Designing a nanobody against a cell wall hydrolase from Rhodospirillales

Target sequence: MKHTAADADTLARTVFGEARGEKREGQTAVAWVIRNRVEMDLGNDGKPDWWGEGIQGVCKKPGQFSCWLKSDRNARIIQAVTIDHPVFRQCLLVADDVLRNAVADPTIGATHYHHHAIKPAWIKGATVTRRIGAHIFSRA

Starting nanobody, numbered sequentially like the target rather than by an antibody scheme: EVQLVESGGGLVQAGGSLRLSCAASGSIANANLTGWYRQAPGKQRVVVASIRSSGETVYSNSVKGRFTISRDNAKNTVYLQMNSLKPEDTAVYYCWLIDPYLNLYWGQGTQVTVSS

Computed backbone of the complex, before any changes:
Amino acid sequence: MKHTAADADTLARTVFGEARGEKREGQTAVAWVIRNRVEMDLGNDGKPDWWGEGIQGVCKKPGQFSCWLKSDRNARIIQAVTIDHPVFRQCLLVADDVLRNAVADPTIGATHYHHHAIKPAWIKGATVTRRIGAHIFSRA
Amino acid sequence: EVQLVESGGGLVQAGGSLRLSCAASGSIANANLTGWYRQAPGKQRVVVASIRSSGETVYSNSVKGRFTISRDNAKNTVYLQMNSLKPEDTAVYYCWLIDPYLNLYWGQGTQVTVSS
Repeated sequence: MKHTAADADTLARTVFGEARGEKREGQTAVAWVIRNRVEMDLGNDGKPDWWGEGIQGVCKKPGQFSCWLKSDRNARIIQAVTIDHPVFRQCLLVADDVLRNAVADPTIGATHYHHHAIKPAWIKGATVTRRIGAHIFSRA
Repeated sequence: EVQLVESGGGLVQAGGSLRLSCAASGSIANANLTGWYRQAPGKQRVVVASIRSSGETVYSNSVKGRFTISRDNAKNTVYLQMNSLKPEDTAVYYCWLIDPYLNLYWGQGTQVTVSS
């Protein structure tokens, strides 16, 4: 998809906050969920629906990814991390691959995910597509 | 181990051009990602541009259309052509490279100063 270096950076930081403990495929899956949300809009007028606008809007929308909340411990970590951190380097490469179509969507069009140990309220209305690492991916 | 050496920095008037070079001590043909960061005085280091082994490039919004990143695998060198330079482009420019094993290598940086 069309993107900037800032988009790739924000996506990488979101993946780092959400999935730094996952293997590359799990990180790729989270990045693809974010991309799927961006693209799901959006056929009306190019404006975002409820996910937020573009990569920046989707990643930073309050309540979507807690790692961007000022009260969350990870907020400072994800904003301070650089390519000196090996896991962040992988997250950056994952984000870049996903945004430039270098890797296929492993989630089968998922727009949601949750940790396998949790049963979110929204799962009743969703179609589970895959489990990758610790996460269960769904279309809703 | 890969060593990176930048060159081509200096003082230039606004509207001018500079070409930065980053010579690698080893092959860059298989580098996953390489590019340039810059750090202005008192500011954090920020991305400028990157290039993959496939030739695909990404630019920050502040430099898009003015800067061009390229690589010459035969010379193991990455370039940054900087046109239409502005005072806000003043910074230390750092070359970097991520190899297939996710090892990160940095150059020592080269100063670019754009006067009005």

Every structure here is computed, and every verdict on binding is a prediction from a modelled interface rather than a measurement.

1. Is the S54I variant predicted to bind more strongly than the starting design? No, it appears comparable. Serine and isoleucine at this CDR2 position both only graze target R100, so the larger, nonpolar side chain finds little to bury. Framework N61 loses its contact with target T4. The starting design remains the incumbent, the best design so far, on which each new variant is built.

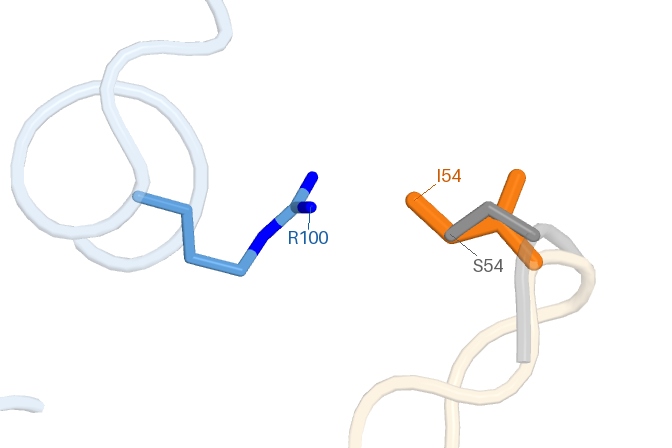
S54I beside target R100, with the old side chain gray, the new one orange and target residues blue, as in all the close-ups. In every panel, a dashed line is a polar contact in that particular model; a bond that most other predictions lack is treated as absent in the text.

2. Does the variant with N32R, R52E and L102D hold the target more tightly? Seemingly not; its predicted grip loosens. In the incumbent, N32 in CDR1 rests on target L93, R52 in CDR2 forms salt bridges with target D96 and D97, and L102 in CDR3 makes a backbone hydrogen bond to target R89. The variant has no reliable modelled placement, and the loss cannot be assigned to any one edit.

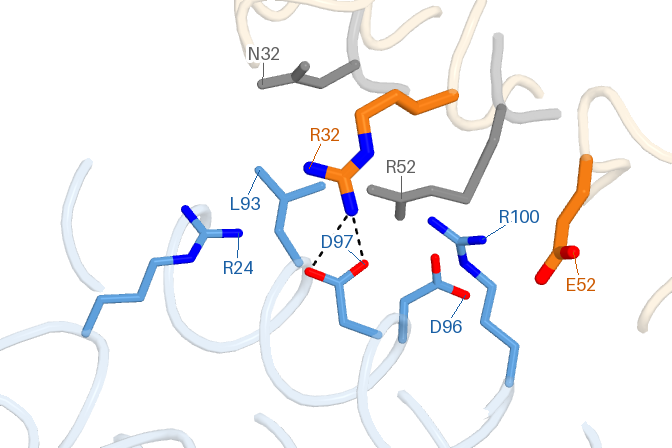
R52E and N32R, with target R24, L93, D96, D97 and R100.

3. Suppose R52E alone were present: would the nanobody become a poorer binder? Yes, a far poorer one is predicted. The complex cannot be modelled with confidence. Glutamate would put a negative charge where arginine pairs with target D96 and D97, probably turning attraction into repulsion. Those acids seem to matter more than the like charge of nearby target R100.

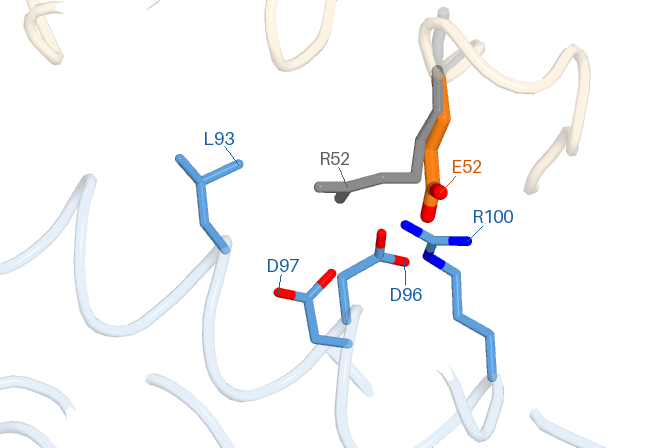
R52E laid onto the earlier design's pose, with target L93, D96, D97 and R100.

4. True or false: together, N32Y, W96F and I98W change binding very little? False; predicted binding deteriorates sharply. In the incumbent, N32 touches target L93, while W96 and I98 in CDR3 lie against target I83 and R89 respectively. No dependable pose emerges for the variant. Larger rings at 32 and 98 might crowd the interface, but the three edits cannot be separated.

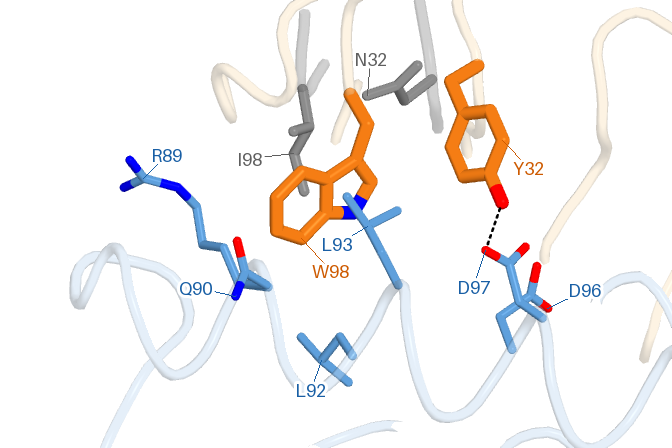
I98W and N32Y, with target residues including R89, Q90, L93 and D97.

5. How does S54Y compare with the incumbent? It probably matches it in predicted binding. Serine brushes target R100, whereas tyrosine makes no lasting contact, and framework W106 loses its hydrogen bond to target D84. As with isoleucine, extra bulk here seems to offer nothing, and the edit is not kept.

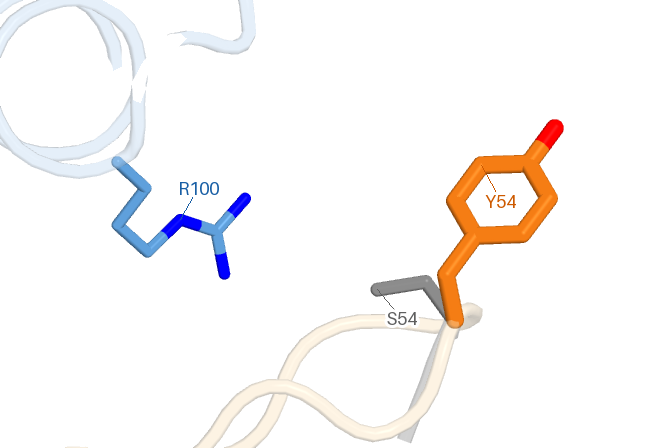
S54Y beside target R100.

6. Is the L102Q variant predicted to bind more strongly? No, it appears to bind more weakly. L102 hydrogen-bonds to target R89 through its backbone, which glutamine could also do, yet the variant's position on the target is uncertain. The nonpolar side chain may help seat CDR3, though the contacts do not establish this.

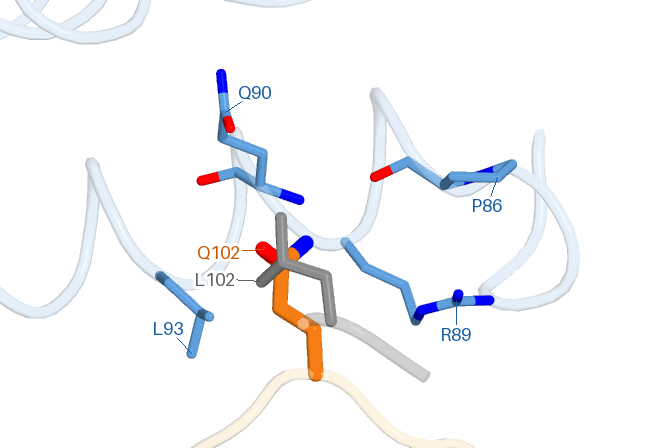
L102Q, with target P86, R89, Q90 and L93.

7. Does the R52S variant hold on more tightly? Seemingly not; its modelled grip weakens. No trustworthy pose is found. Serine is too short and lacks the charge to replace arginine's salt bridges to target D96 and D97. Since a neutral residue also does worse, the positive charge probably contributes in its own right.

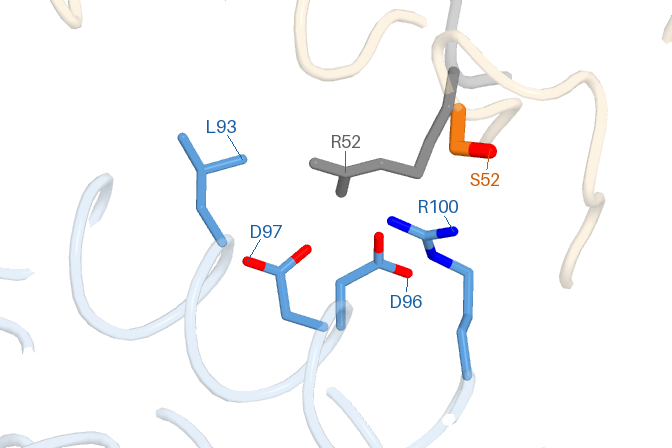
R52S, with target L93, D96, D97 and R100.

8. Suppose L33M were present: would the nanobody become a poorer binder? No, it is predicted to be a better one. Leucine at this CDR1 position contacts target L93, while methionine reaches both L93 and D96 on the same helix. Its longer, flexible chain plausibly fits that surface more fully. Binder S54 also gains a hydrogen bond to target R100. This variant becomes the incumbent.

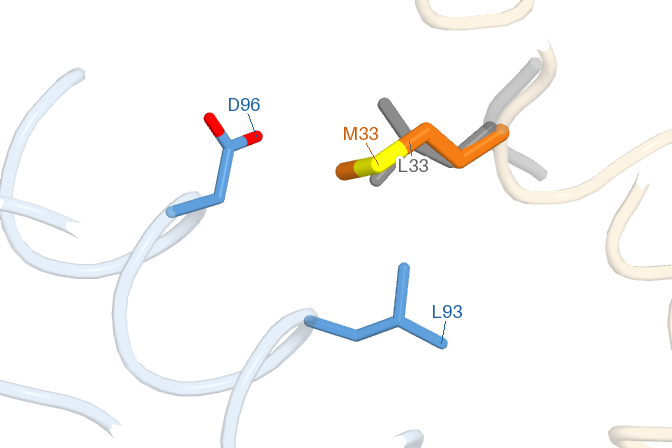
L33M, with target L93 and D96.

9. True or false: L102D changes the new incumbent's binding very little? False; computed binding deteriorates. The backbone hydrogen bond to target R89 survives. Binder V58 gains contacts with target H3 and T4, but binder S54 loses its bond to target R100. With both glutamine and aspartate doing worse, position 102 seems to prefer a nonpolar side chain, perhaps because polar groups are costly to shield from water.

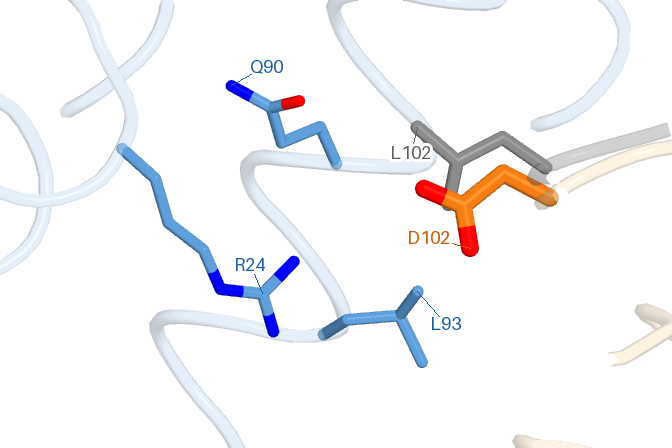
L102D, with target R24, Q90 and L93.

10. How does the variant with R52L, Y59F and L104I compare? It is predicted to underperform the incumbent by a wide margin. The edits affect R52's salt bridges, Y59 in CDR2, whose backbone bonds to that of target A5, and L104 in CDR3, which lies against target I83, D84 and R89. The variant cannot be placed reliably. Losing the arginine is a likely cause given the earlier results, but the other edits may contribute.

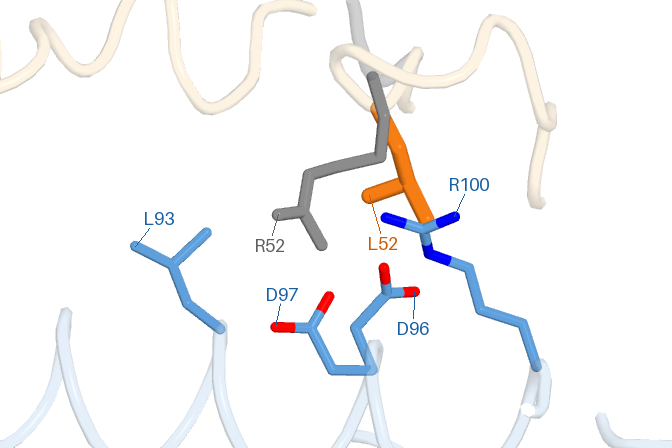
R52L laid onto the earlier design's pose, with target L93, D96, D97 and R100.

11. Is the E56D variant predicted to bind more strongly? Yes, it appears to bind much more strongly. In the incumbent, E56 in CDR2 touches target R100 without the salt bridge it had in the starting design. Aspartate keeps the contact and forms that bridge, and binder V58 gains contact with target H3. The shorter side chain may hold the same charge in a better position. The new incumbent carries L33M and E56D.

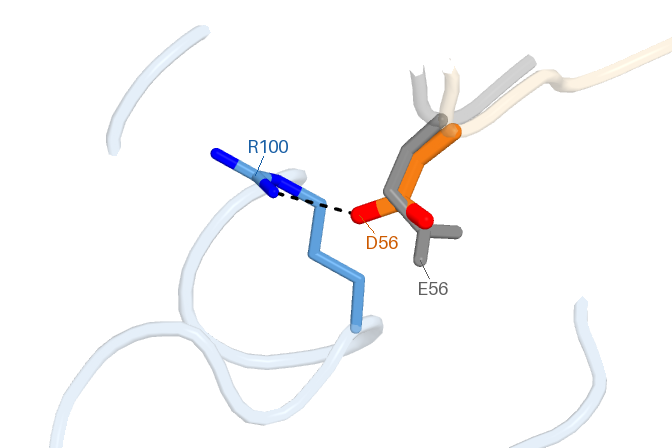
E56D beside target R100.

12. Does the V58Y variant hold the target more tightly? Seemingly not; its predicted grip loosens greatly. V58 in CDR2 nestles against target H3, T4 and A5. Tyrosine keeps H3 and A5 but trades T4 for target D96. Elsewhere, binder R52 and L102 gain packing against target D96 and L93 respectively, while binder M33 and L104 lose it against target D96 and D84. The large ring may shift the whole interface.

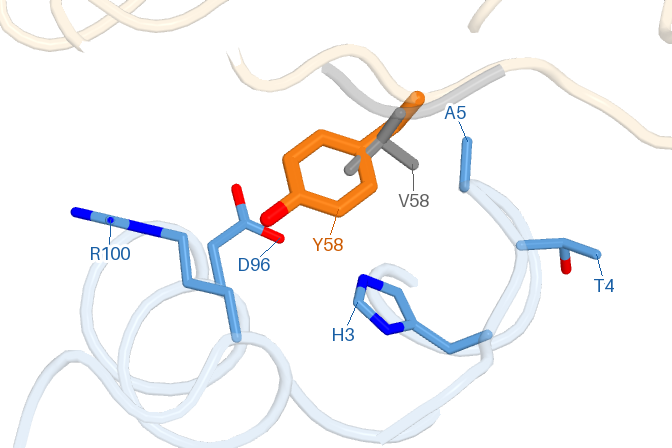
V58Y, with target H3, T4, A5, D96 and R100.

13. Suppose V58S were present: would the nanobody become a poorer binder? Yes, a much poorer one in the model. Of valine's three target partners, serine keeps only A5. Binder R52 stops packing against target R100, and binder S54 loses its hydrogen bond to that residue. A small polar side chain probably leaves this site underfilled.

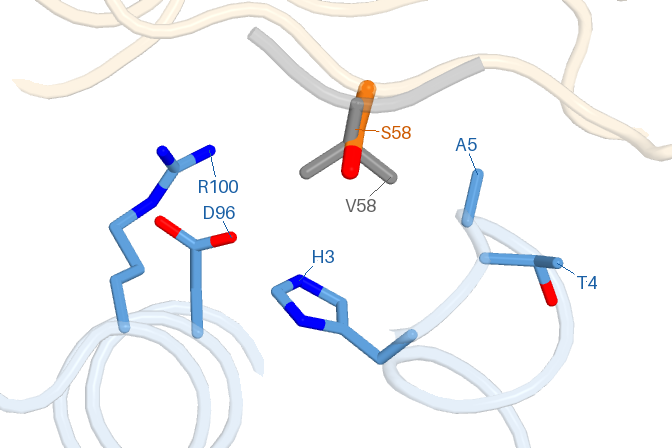
V58S, with target H3, T4, A5, D96 and R100.

14. True or false: V58M changes binding very little? False; predicted binding falls steeply. Methionine touches target H3 and A5 but misses T4, and the same two contacts with target R100 disappear as with serine. Being nonpolar is apparently not enough. All three replacements lose target T4, suggesting that valine's compact, branched shape is what fits.

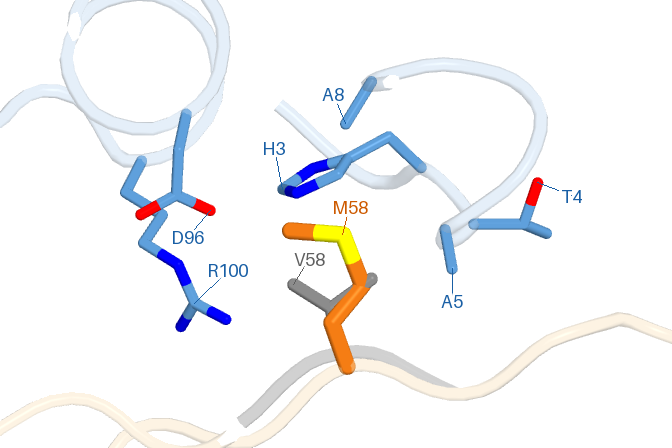
V58M, with target residues including H3, T4, A5 and R100.

15. How does the variant with N32R, S54P and I98V compare? It is expected to fall far short of the incumbent. Binder R32 keeps the contact with target L93 and adds a salt bridge to target D97, but sits near the like charge of target R24. Proline at 54 loses the hydrogen bond to target R100 and may strain CDR2. Binder V98 still touches target R89, while binder L104 loses target D84. No single edit can be blamed, but a new salt bridge clearly does not guarantee a predicted gain.

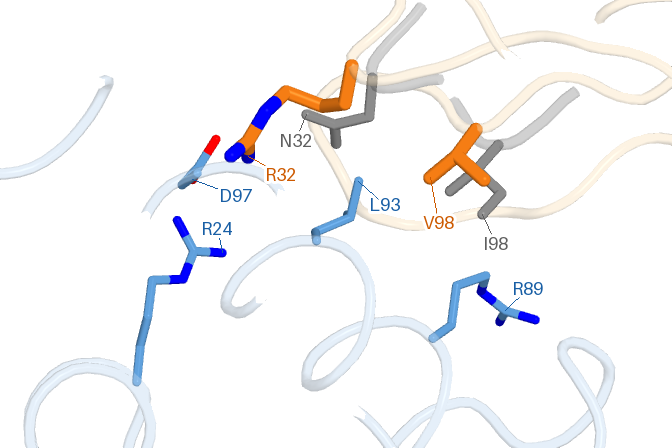
N32R and I98V, with target R24, R89, L93 and D97.

16. Is the Y59L variant predicted to bind more strongly? No, it appears to bind far more weakly. Leucine preserves tyrosine's backbone hydrogen bond with target A5, so the contacts do not explain the drop. The aromatic ring may support the nanobody's own structure around CDR2.

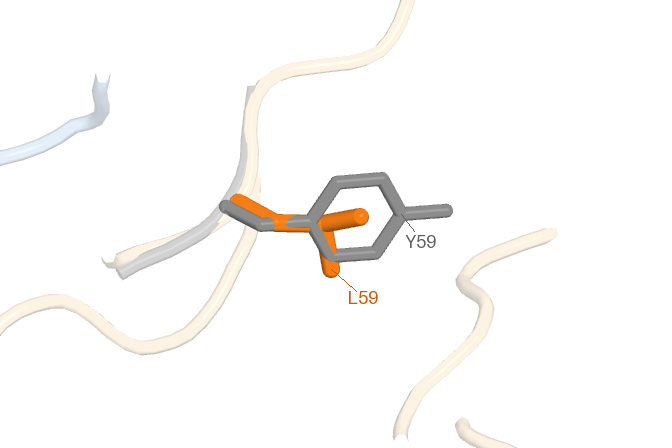
Y59L, with no target residue close enough to be drawn.

17. Does the variant with T34M, W96F and Y101G hold on more tightly? Seemingly yes, according to the prediction. Phenylalanine at binder position 96 lies against target I83, as tryptophan did. Neither position 34 in CDR1 nor 101 in CDR3 makes a persistent target contact before or after. Changes in internal packing or loop flexibility could be responsible, but the contacts give no explanation and no edit can take sole credit. All three pass into the new incumbent.

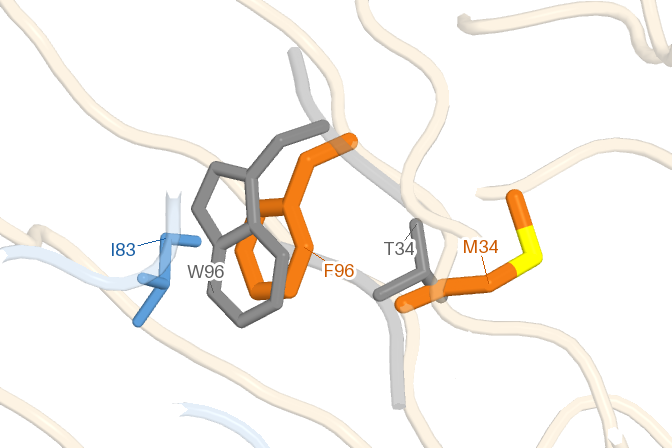
W96F and T34M, with target I83.

18. Suppose N30G were present: would the nanobody become a poorer binder? No, it is predicted to be about as good as before. Neither asparagine nor glycine at this CDR1 position steadily touches the target, which may be why the edit matters so little. The incumbent stays.

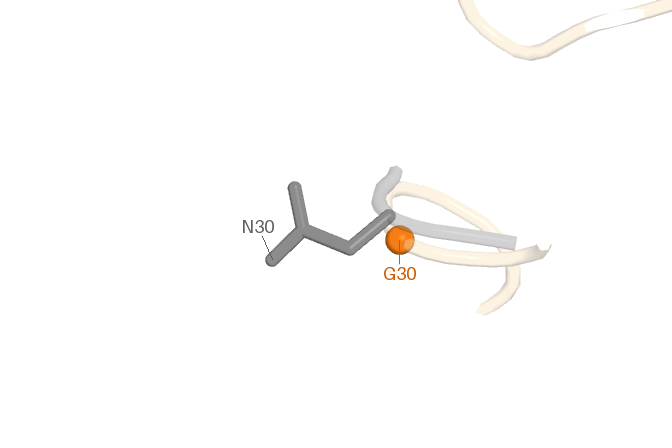
N30G, with no target residue near enough to be drawn.

The best design overall comes from variant 17 and carries L33M, T34M, E56D, W96F and Y101G. Its interface is modelled with confidence, and it is predicted to bind far better than the starting nanobody.

Its sequence: EVQLVESGGGLVQAGGSLRLSCAASGSIANANMMGWYRQAPGKQRVVVASIRSSGDTVYSNSVKGRFTISRDNAKNTVYLQMNSLKPEDTAVYYCFLIDPGLNLYWGQGTQVTVSS

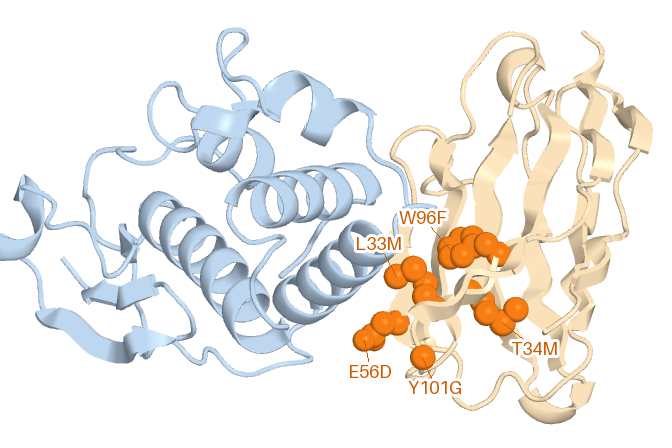
The whole final complex, with the target pale blue, the binder pale orange and side chains that differ from the start shown as orange spheres.

Against the target helix bearing L93, D96, D97 and R100, the predictions favor paired charges and close packing. That means arginine at binder position 52 for the two acids, aspartate at 56 for target R100, and methionine at 33 across target L93 and D96. Binder N32 also touches target L93, and serine at 54 supplies a hydrogen bond to target R100.

At target H3, T4 and A5, they favor a compact valine at binder position 58, with tyrosine retained at 59. Around target I83, D84, R89 and Q90, the best model uses aromatic and nonpolar binder residues: Y37, F96, I98, L102, L104 and W106. Of these, only L102 is tested alone, and the support for F96 is shared with M34 and G101.

The predictions argue against removing or reversing the charge at binder position 52, putting a polar residue at 102, changing the size of 58, or replacing the ring at 59 with leucine, even when a backbone hydrogen bond survives the edit.